Sequence edits to an antibody Fv aimed at the UPF0235 protein HKO70_01645

The target was UPF0235 protein HKO70_01645 from Acidimicrobiia, and the binder was an antibody Fv made of a heavy chain (HC) and a light chain (LC). Structures and outcomes alike were computed, not measured: the effect of each edit was inferred from how favorably a predicted complex was judged. Residues are numbered sequentially along each chain.

Target sequence: MADPLRFEVRVRPRARSTSVGGTWGPADALVVSVTAPAVDGQGNRAVLKLLASALHVRPRQLSIASGAHHRSKVIELSDPPPGTRDRLEHLRVDPG

Starting design: VH: EVQLQQSGPELVKPGASVKVSCKASGYTFTDYAMYWVKQNHGESLEWIAYINYFRGRAFYNQKFQGKATVTLDKSSSTAFMHLNSLTSEDSAVYYCARSRDSLEFWGQGTLVTVSA VL: QAVVTQESALTTSPGETVTLTCRSSTGADFGGYYVNWVQEKPDHLFSGLIGVMNSRLPGVPARFSGSLTGDKAVLTITGAQTEDEAIYFCALIYNKGLVFGGGTKLTVL

Co-folded model of the target and the binder:
Amino acid sequence: MADPLRFEVRVRPRARSTSVGGTWGPADALVVSVTAPAVDGQGNRAVLKLLASALHVRPRQLSIASGAHHRSKVIELSDPPPGTRDRLEHLRVDPG
Amino acid sequence: EVQLQQSGPELVKPGASVKVSCKASGYTFTDYAMYWVKQNHGESLEWIAYINYFRGRAFYNQKFQGKATVTLDKSSSTAFMHLNSLTSEDSAVYYCARSRDSLEFWGQGTLVTVSA
Amino acid sequence: QAVVTQESALTTSPGETVTLTCRSSTGADFGGYYVNWVQEKPDHLFSGLIGVMNSRLPGVPARFSGSLTGDKAVLTITGAQTEDEAIYFCALIYNKGLVFGGGTKLTVL
């Protein structure tokens, strides 16, 4: 069982389409683009669903550790599969 | 306790270069970016650059492109800013400031005086 | 990128509540930024007060609070003290950059 992994995301709301990729700001937060407003419960579920798909994990492995009502969020992934850190870096370098 | 200790004041002639250091302690150096800021004669603040420690990438205010170069040394937990081709307009106090999402901690400032 | 304005100077008295304003000159929404408040005390002593999500930074007295609505950020000092005499900057972190307001000189008489 692997230790939890935390990483930062920056939500881009009201995008034309959904995507995961690229970075924002001084901490290279991973960009998640959603078509909905960023800061409500449905927006949060959409973000976690997109991340789960992009990271090849189950949605229940992901939670919002902080920033539920903000564009900038800290995500926690429980029991990350091997190679998850490399997969995150790949997503960061792929402009979304 | 987080500390950002900057190098001492510089008195230099026009056309010279200076290198300002900012030594970090009390936190994990590679978890934060370092910003560099110019204060003109105790007045306005201008952002110069920041360096991202996750990939070692620097980003510059267009006004300071060609003037400033920022680097880091992870082994000494020290950030550097090099200013070239100095003129009297570069006389200012220069700060480093640590950030991830907040500009919480600042260095004490480095006075650079360019005098003929 | 945002152009921000602040009051150039404000005067208050000990015990009073004072508000300092940082506003986008273009009406741009501040949601695209990490909005910060920074204090400069005499002899170039800078420290952060309020960070992202209006968080009060470590060691900052409870009398300081921030709020953010659209194109306006507000720093409130509830029960100002003489040691609060300083210059206050709003600072907006954005992707690949940072912009400062012009600073507000607060005098406490």

In the starting model, the two chains straddled a target loop centered on Pro26. HC Ala33, Tyr35 and Tyr50 packed against Pro26, as did LC Ile93, while HC Phe54 packed on target Ala27. Charged pairs surrounded this core: HC Arg55 with target Asp28 and Glu89, HC Arg100 with target Glu8, and LC Asp29 with target Arg71. HC Asn52 hydrogen-bonded to the Pro26 backbone and to Asp28. On the light-chain side, Tyr34 and Asn95 packed on target Trp24, Asn95 also hydrogen-bonded to the Gly25 backbone, Met53 packed on His70, and the backbones of Gly31 and Gly32 hydrogen-bonded to Arg10. This design was the first running best.

The HC Arg100Lys/LC Tyr94Asp variant's predicted affinity for the target decreased sharply, and the running best stayed in place. HC Arg100, in CDR-H3, had paired with target Glu8 and packed on Ala27; LC Tyr94, in CDR-L3, had only grazed Trp24. The edited complex had no reliable predicted placement, so its contacts could not be read. Lysine keeps the positive charge, so a change of charge at HC 100 cannot explain the loss, and the two edits were not separated.

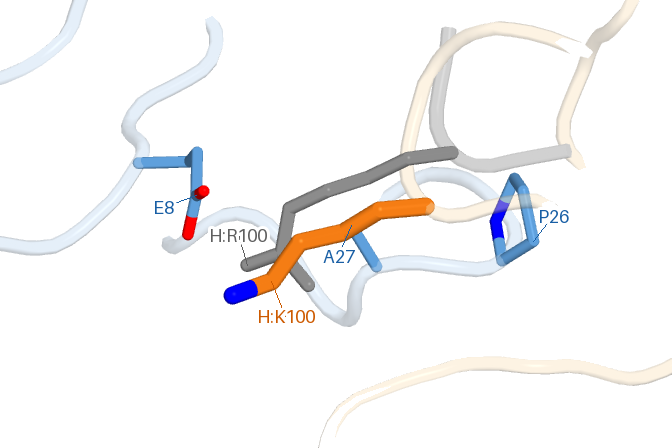
Close-up of HC Arg100Lys, with the old side chain in gray, the new one in orange and target Glu8, Pro26 and Ala27 in blue. The close-ups each come from a single predicted structure, whose polar contacts are dashed; the discussion ignores those that don't recur across predictions.

HC Tyr50Ala/HC Arg100Ile was, by prediction, a large downgrade to binding and was not carried forward. Tyr50, in CDR-H2, had packed on target Pro26, and Arg100 had held its salt bridge with Glu8. The model again gave no dependable pose. A likely reason is that alanine offers little surface to the proline while isoleucine has no charge for the glutamate, though the pair cannot be divided.

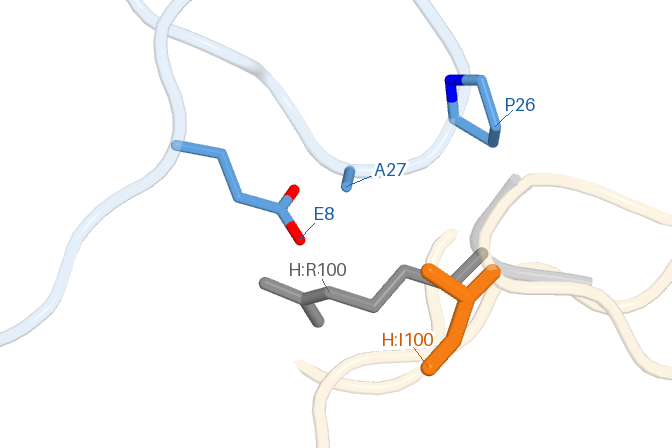
Close-up of HC Arg100Ile laid onto the earlier design's pose, with target Glu8, Pro26 and Ala27.

For HC Asn52Leu/LC Asn95Thr, the predicted binding call was much weakened relative to the running best, which was kept. HC Asn52, in CDR-H2, had hydrogen-bonded to the Pro26 backbone and to Asp28; LC Asn95, in CDR-L3, had packed on Trp24 and hydrogen-bonded to the Gly25 backbone. No trustworthy arrangement was predicted for the variant. Leucine cannot hydrogen-bond through its side chain, which may have contributed, but threonine's share is unknown.

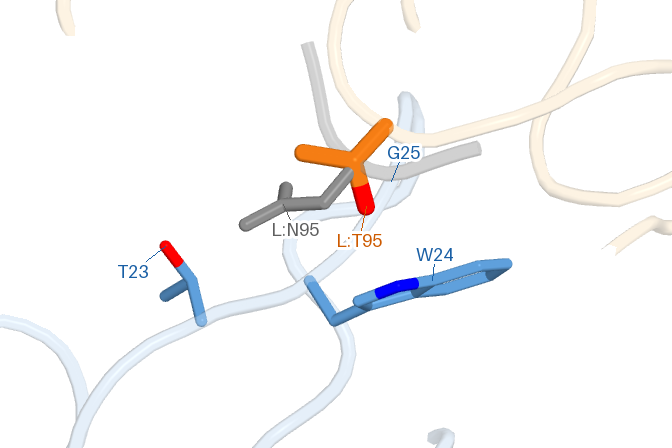
Close-up of LC Asn95Thr, with target Thr23, Trp24 and Gly25.

The LC Gly31Tyr/LC Gly32Asp variant showed better predicted binding and became the running best. Both positions lie in CDR-L1, and both backbones kept their hydrogen bonds to target Arg10. Asp32 added a salt bridge with Arg71. Nearby, LC Tyr34 began packing on Pro26 but lost its hydrogen bond to Ser72. The new pairing of opposite charges probably helped, although the contribution of Tyr31 was not isolated.

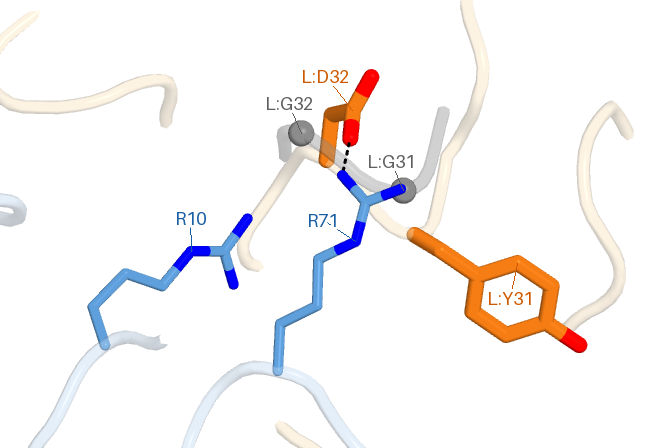
Close-up of LC Gly31Tyr and LC Gly32Asp, with target Arg10 and Arg71.

LC Tyr33His/LC Asn95His was a large predicted downgrade to binding, so the running best did not change. Tyr33, in CDR-L1, had touched target Arg10 only lightly, whereas Asn95 had both packed on Trp24 and hydrogen-bonded to the Gly25 backbone. The variant's pose was too uncertain to interpret. Histidine's bulkier ring may have suited position 95 poorly, but this candidate could not show which edit mattered.

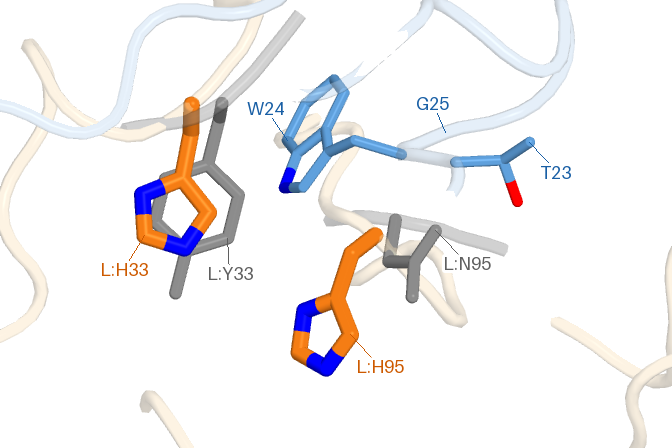
Close-up of LC Tyr33His and LC Asn95His, with target Thr23, Trp24 and Gly25.

The HC Arg55Tyr/HC Arg100Met variant's predicted affinity for the target decreased sharply, and it was set aside. Arg55, in CDR-H2, had formed salt bridges with target Asp28 and Glu89, and Arg100 had done the same with Glu8. The model found no settled position for the edited binder. Both replacements are uncharged, so the probable cause was the loss of positive charge facing an acidic stretch of the target.

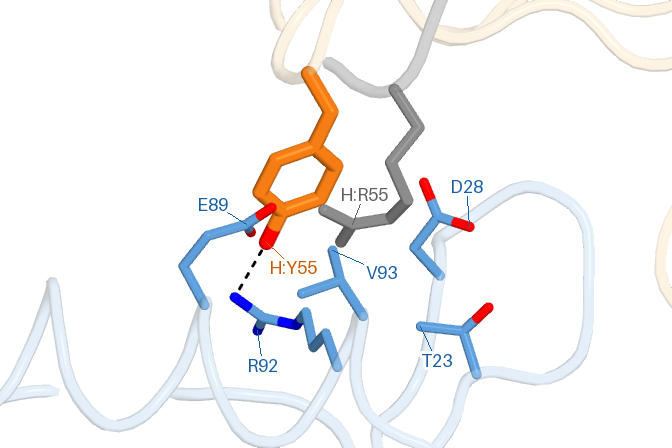
Close-up of HC Arg55Tyr, with target Thr23, Asp28, Glu89, Arg92 and Val93.

For LC Tyr34Ser/LC Asn95Asp, the predicted binding call was improved relative to the running best, and the pair was carried forward. Ser34 kept its packing on Trp24 but gave up Tyr34's contacts with Pro26 and Ser72. Asp95 retained both the packing on Trp24 and the hydrogen bond to the Gly25 backbone. Elsewhere, the LC Tyr33 backbone gained a hydrogen bond to Arg10 and LC Met53 packed on Ser66, while HC Asp101 came near target Glu8, an unfavorable meeting of like charges. Aspartate is close to asparagine in size, which may be why position 95 tolerated the edit.

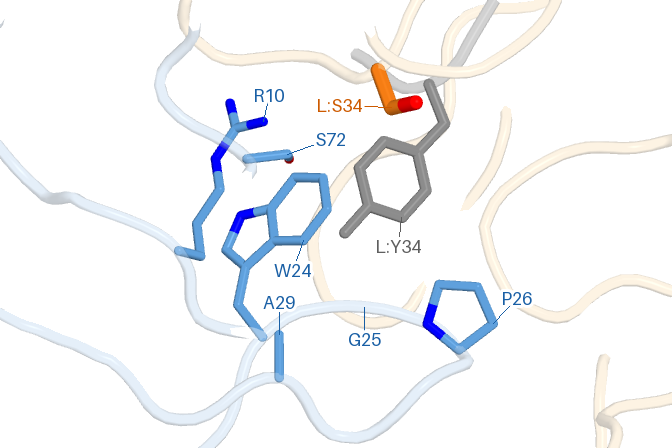
Close-up of LC Tyr34Ser, with target Arg10, Trp24, Gly25, Pro26 and Ser72.

The HC Arg100Asn/LC Ile93Phe variant showed poorer predicted binding, and the running best was retained. Asn100 preserved a backbone-to-backbone hydrogen bond with target Ala27 but lost the salt bridge with Glu8. Phe93, in CDR-L3, still packed on Pro26 as Ile93 had. LC Asp95 exchanged its side-chain hydrogen bond to Gly25 for a backbone-to-backbone one. Neutral asparagine cannot replace arginine's charge pairing, the most plausible source of the loss.

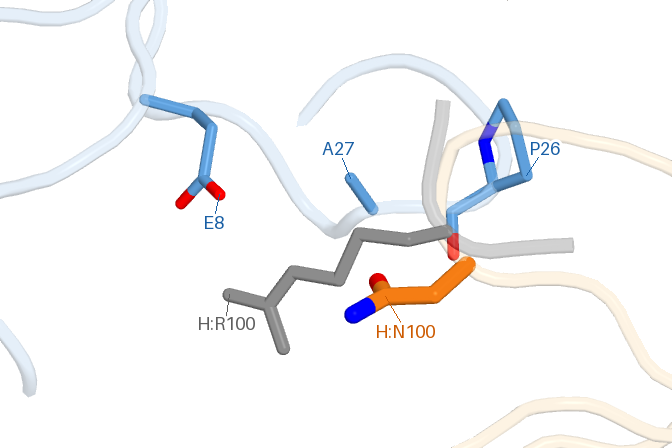
Close-up of HC Arg100Asn from the candidate with LC Ile93Phe, with target Glu8, Pro26 and Ala27.

HC Arg100Asn/LC Asp32Gln was a large predicted downgrade to binding and was not adopted. Asn100 packed on Ala27 but lost both the salt bridge with Glu8 and the backbone hydrogen bond. Gln32 kept its backbone hydrogen bond to Arg10 without the salt bridge to Arg71, and the LC Tyr31 backbone let go of Arg71 as well. The likely problem was that two charge pairs disappeared together.

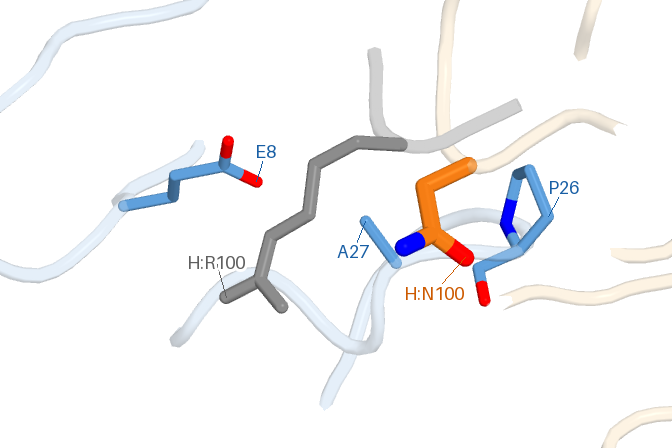
Close-up of HC Arg100Asn from the candidate with LC Asp32Gln, with target Glu8, Pro26 and Ala27.

The HC Arg55Lys/LC Tyr33Thr variant's predicted affinity for the target decreased sharply, leaving the running best as it was. Lys55 merely brushed Glu89 and Val93 where Arg55 had formed salt bridges with Asp28 and Glu89. Thr33 kept the backbone hydrogen bond to Arg10. HC Phe54 gained packing on Arg92, but LC Asp29 lost its salt bridge with Arg71 and LC Ser34 its packing on Trp24. Positive charge alone seems not to have been enough at HC 55, though the threonine may also have contributed.

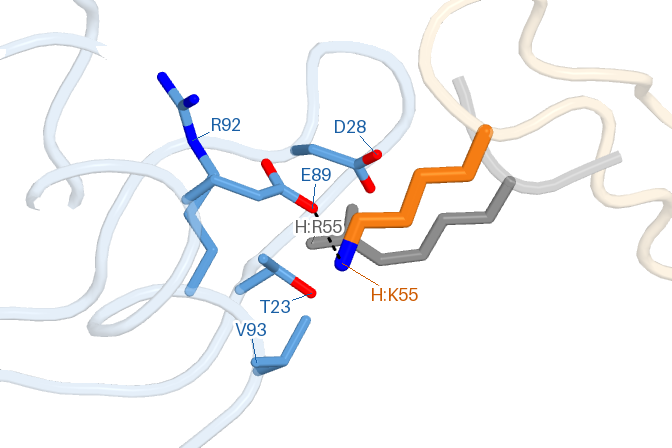
Close-up of HC Arg55Lys, with target Thr23, Asp28, Glu89, Arg92 and Val93.

For HC Tyr35Arg/HC Asp101Pro, the predicted binding call was much weakened relative to the running best, which remained in use. Tyr35, in CDR-H1, had packed on Pro26, and Asp101, in CDR-H3, had sat near like-charged Glu8. Proline removed that clash of charge, yet the variant had no credible pose. Replacing an aromatic ring with a charged side chain beside Pro26 is one plausible cause.

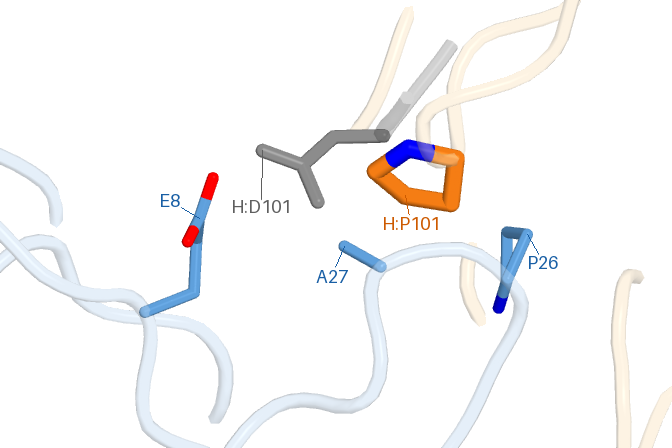
Close-up of HC Asp101Pro laid onto the earlier design's pose, with target Glu8, Pro26 and Ala27.

The HC Tyr35Trp/LC Tyr33Arg variant showed much poorer predicted binding and went no further. Trp35 still packed on Pro26. Arg33 lost the backbone hydrogen bond to Arg10 and only skimmed Arg10 and Trp24; the LC Asp29 salt bridge with Arg71 and the Met53 packing on Ser66 also vanished. A new positive charge beside target Arg10 was probably unfavorable.

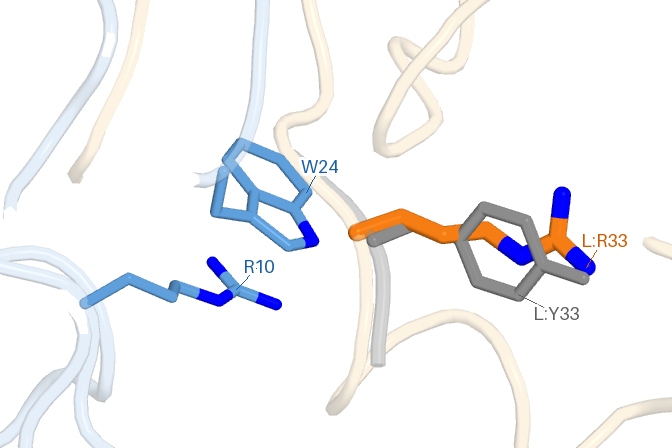
Close-up of LC Tyr33Arg, with target Arg10 and Trp24.

LC Asp29Gly/LC Asp95Tyr was a large predicted downgrade to binding, and the running best held. Gly29, in CDR-L1, had no steady target contact, so the salt bridge with Arg71 was gone. Tyr95 still packed on Trp24, but its hydrogen bond to Gly25 now ran backbone to backbone. HC Ser99 gained packing on Pro26 and LC Ile93 on Trp24, without offsetting the loss. Glycine's lack of charge was a likely factor.

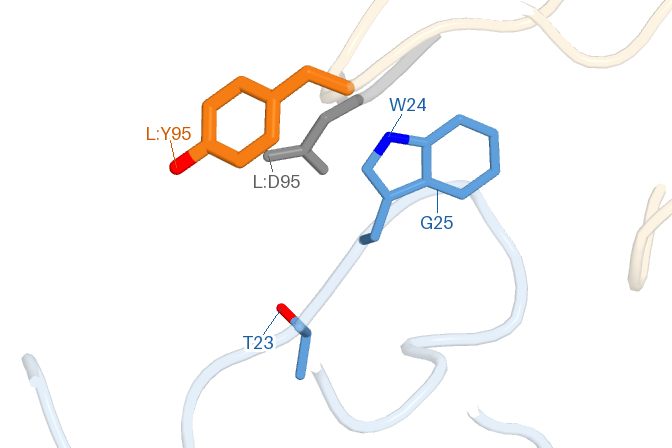
Close-up of LC Asp95Tyr, with target Thr23, Trp24 and Gly25.

The HC Arg100Tyr/LC Asp95Leu variant's predicted affinity for the target decreased sharply, and it was discarded. Arg100 had paired with Glu8, and Asp95 had hydrogen-bonded to the Gly25 backbone while packing on Trp24. The variant could not be placed with confidence. Tyrosine lacks the charge and leucine the polar group that these contacts used, which fits the result without dividing the blame.

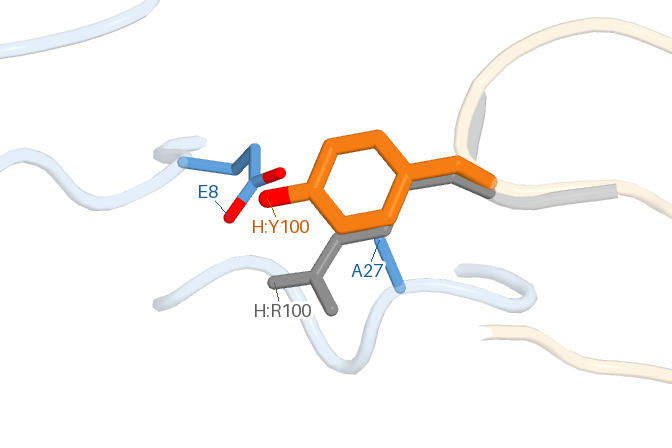
Close-up of HC Arg100Tyr laid onto the earlier design's pose, with target Glu8 and Ala27.

For LC Asp29Glu/LC Asp32Tyr, the predicted binding call was much weakened relative to the running best, which was kept. Glu29 retained the negative charge but made no steady target contact. Tyr32 packed on Arg71 and kept its backbone hydrogen bond to Arg10, but the salt bridge was lost, as were the backbone hydrogen bonds from Tyr31 to Arg71 and from Tyr33 to Arg10. Packing on Arg71 apparently did not make up for the missing charge pairs.

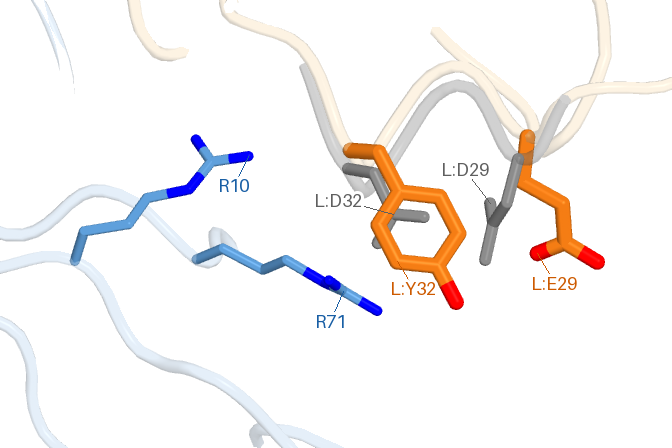
Close-up of LC Asp29Glu and LC Asp32Tyr, with target Arg10 and Arg71.

The HC Arg100His/LC Asp32Glu variant showed poorer predicted binding and was not carried forward. His100 hydrogen-bonded to Glu8 and packed on Glu8 and Ala27, but did not restore the salt bridge. Glu32 kept the backbone hydrogen bond to Arg10 yet lost the charge pair with Arg71. Since glutamate has the same charge as aspartate, its longer side chain may have fitted less well.

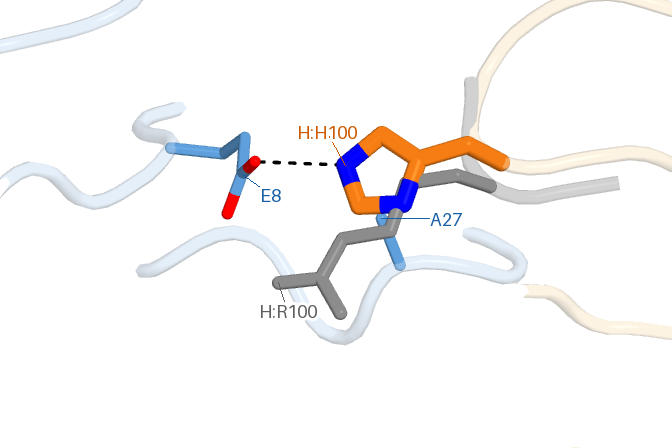
Close-up of HC Arg100His, with target Glu8 and Ala27.

HC Ser99Ala/LC Gly97Leu was a predicted upgrade to binding and became the running best. Ser99, in CDR-H3, had barely met Pro26, whereas Ala99 packed on it. LC 97, in CDR-L3, had no steady target contact before or after. HC Asn52 lost its hydrogen bond to Asp28, and LC Tyr31 its packing on Arg71. Alanine's less polar side chain probably suited the proline better, but the part played by Leu97 is unexplained.

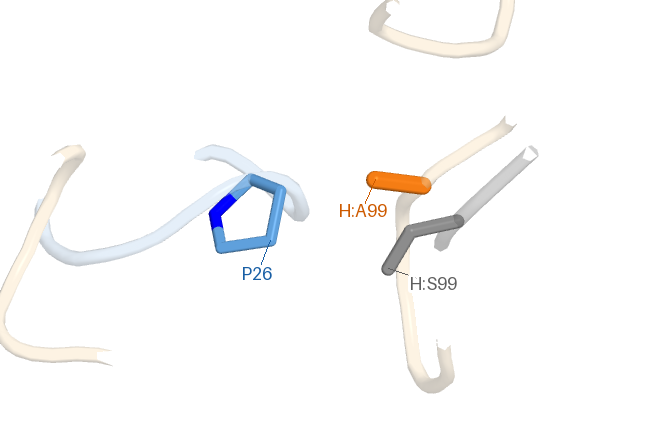
Close-up of HC Ser99Ala, with target Pro26.

The HC Tyr50Gly/LC Asn54His variant's predicted affinity for the target decreased sharply, and the running best stood. Gly50 lost all steady contact, including Tyr50's packing on Pro26. LC position 54, in CDR-L2, only grazed His70 with either residue. HC Ala33 gained packing on Pro26, and HC Asn52 gained hydrogen bonds to the Pro26 backbone and to Asp28, but these did not compensate. Losing the large aromatic side chain was the likeliest cause.

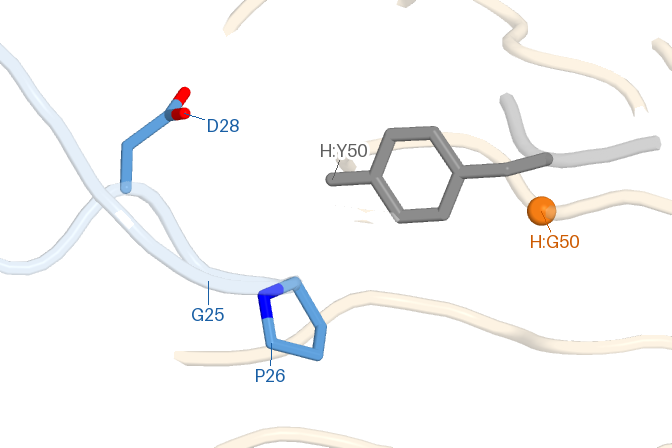
Close-up of HC Tyr50Gly, with target Gly25, Pro26 and Asp28.

The overall best was therefore the design carrying LC Gly31Tyr/LC Gly32Asp/LC Tyr34Ser/LC Asn95Asp/LC Gly97Leu/HC Ser99Ala. Its predicted binding was far better than that of the starting design, and its interface was modelled with confidence.

Final design: VH: EVQLQQSGPELVKPGASVKVSCKASGYTFTDYAMYWVKQNHGESLEWIAYINYFRGRAFYNQKFQGKATVTLDKSSSTAFMHLNSLTSEDSAVYYCARARDSLEFWGQGTLVTVSA VL: QAVVTQESALTTSPGETVTLTCRSSTGADFYDYSVNWVQEKPDHLFSGLIGVMNSRLPGVPARFSGSLTGDKAVLTITGAQTEDEAIYFCALIYDKLLVFGGGTKLTVL

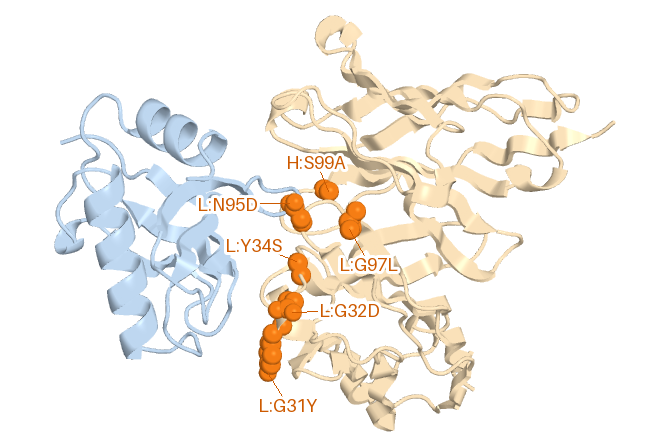
The whole final complex, with the target in pale blue, the binder in pale orange and the side chains that differ from the start as orange spheres.

Taken together, the predictions favor a binder that grips the Pro26 loop with nonpolar and aromatic side chains and surrounds it with matched charges. HC Tyr50 should stay large and aromatic, since alanine and glycine both appeared in much weaker candidates, and a small nonpolar residue at HC 99 looks favorable. Arginine is preferred at HC 55, facing Asp28 and Glu89, and at HC 100, facing Glu8; lysine did not substitute in either case, though always alongside another edit. Aspartate is preferred at LC 32, where it pairs with Arg71 and where glutamine, tyrosine and glutamate all coincided with losses. LC 95 favors a compact polar residue, asparagine or aspartate, that packs on Trp24 and reaches the Gly25 backbone. Uncharged replacements for the key arginines, and added positive charge near Arg10, are best avoided. HC Tyr35, LC Asp29 and LC Tyr33 also seem worth keeping, but more tentatively, because their replacements were never tested alone.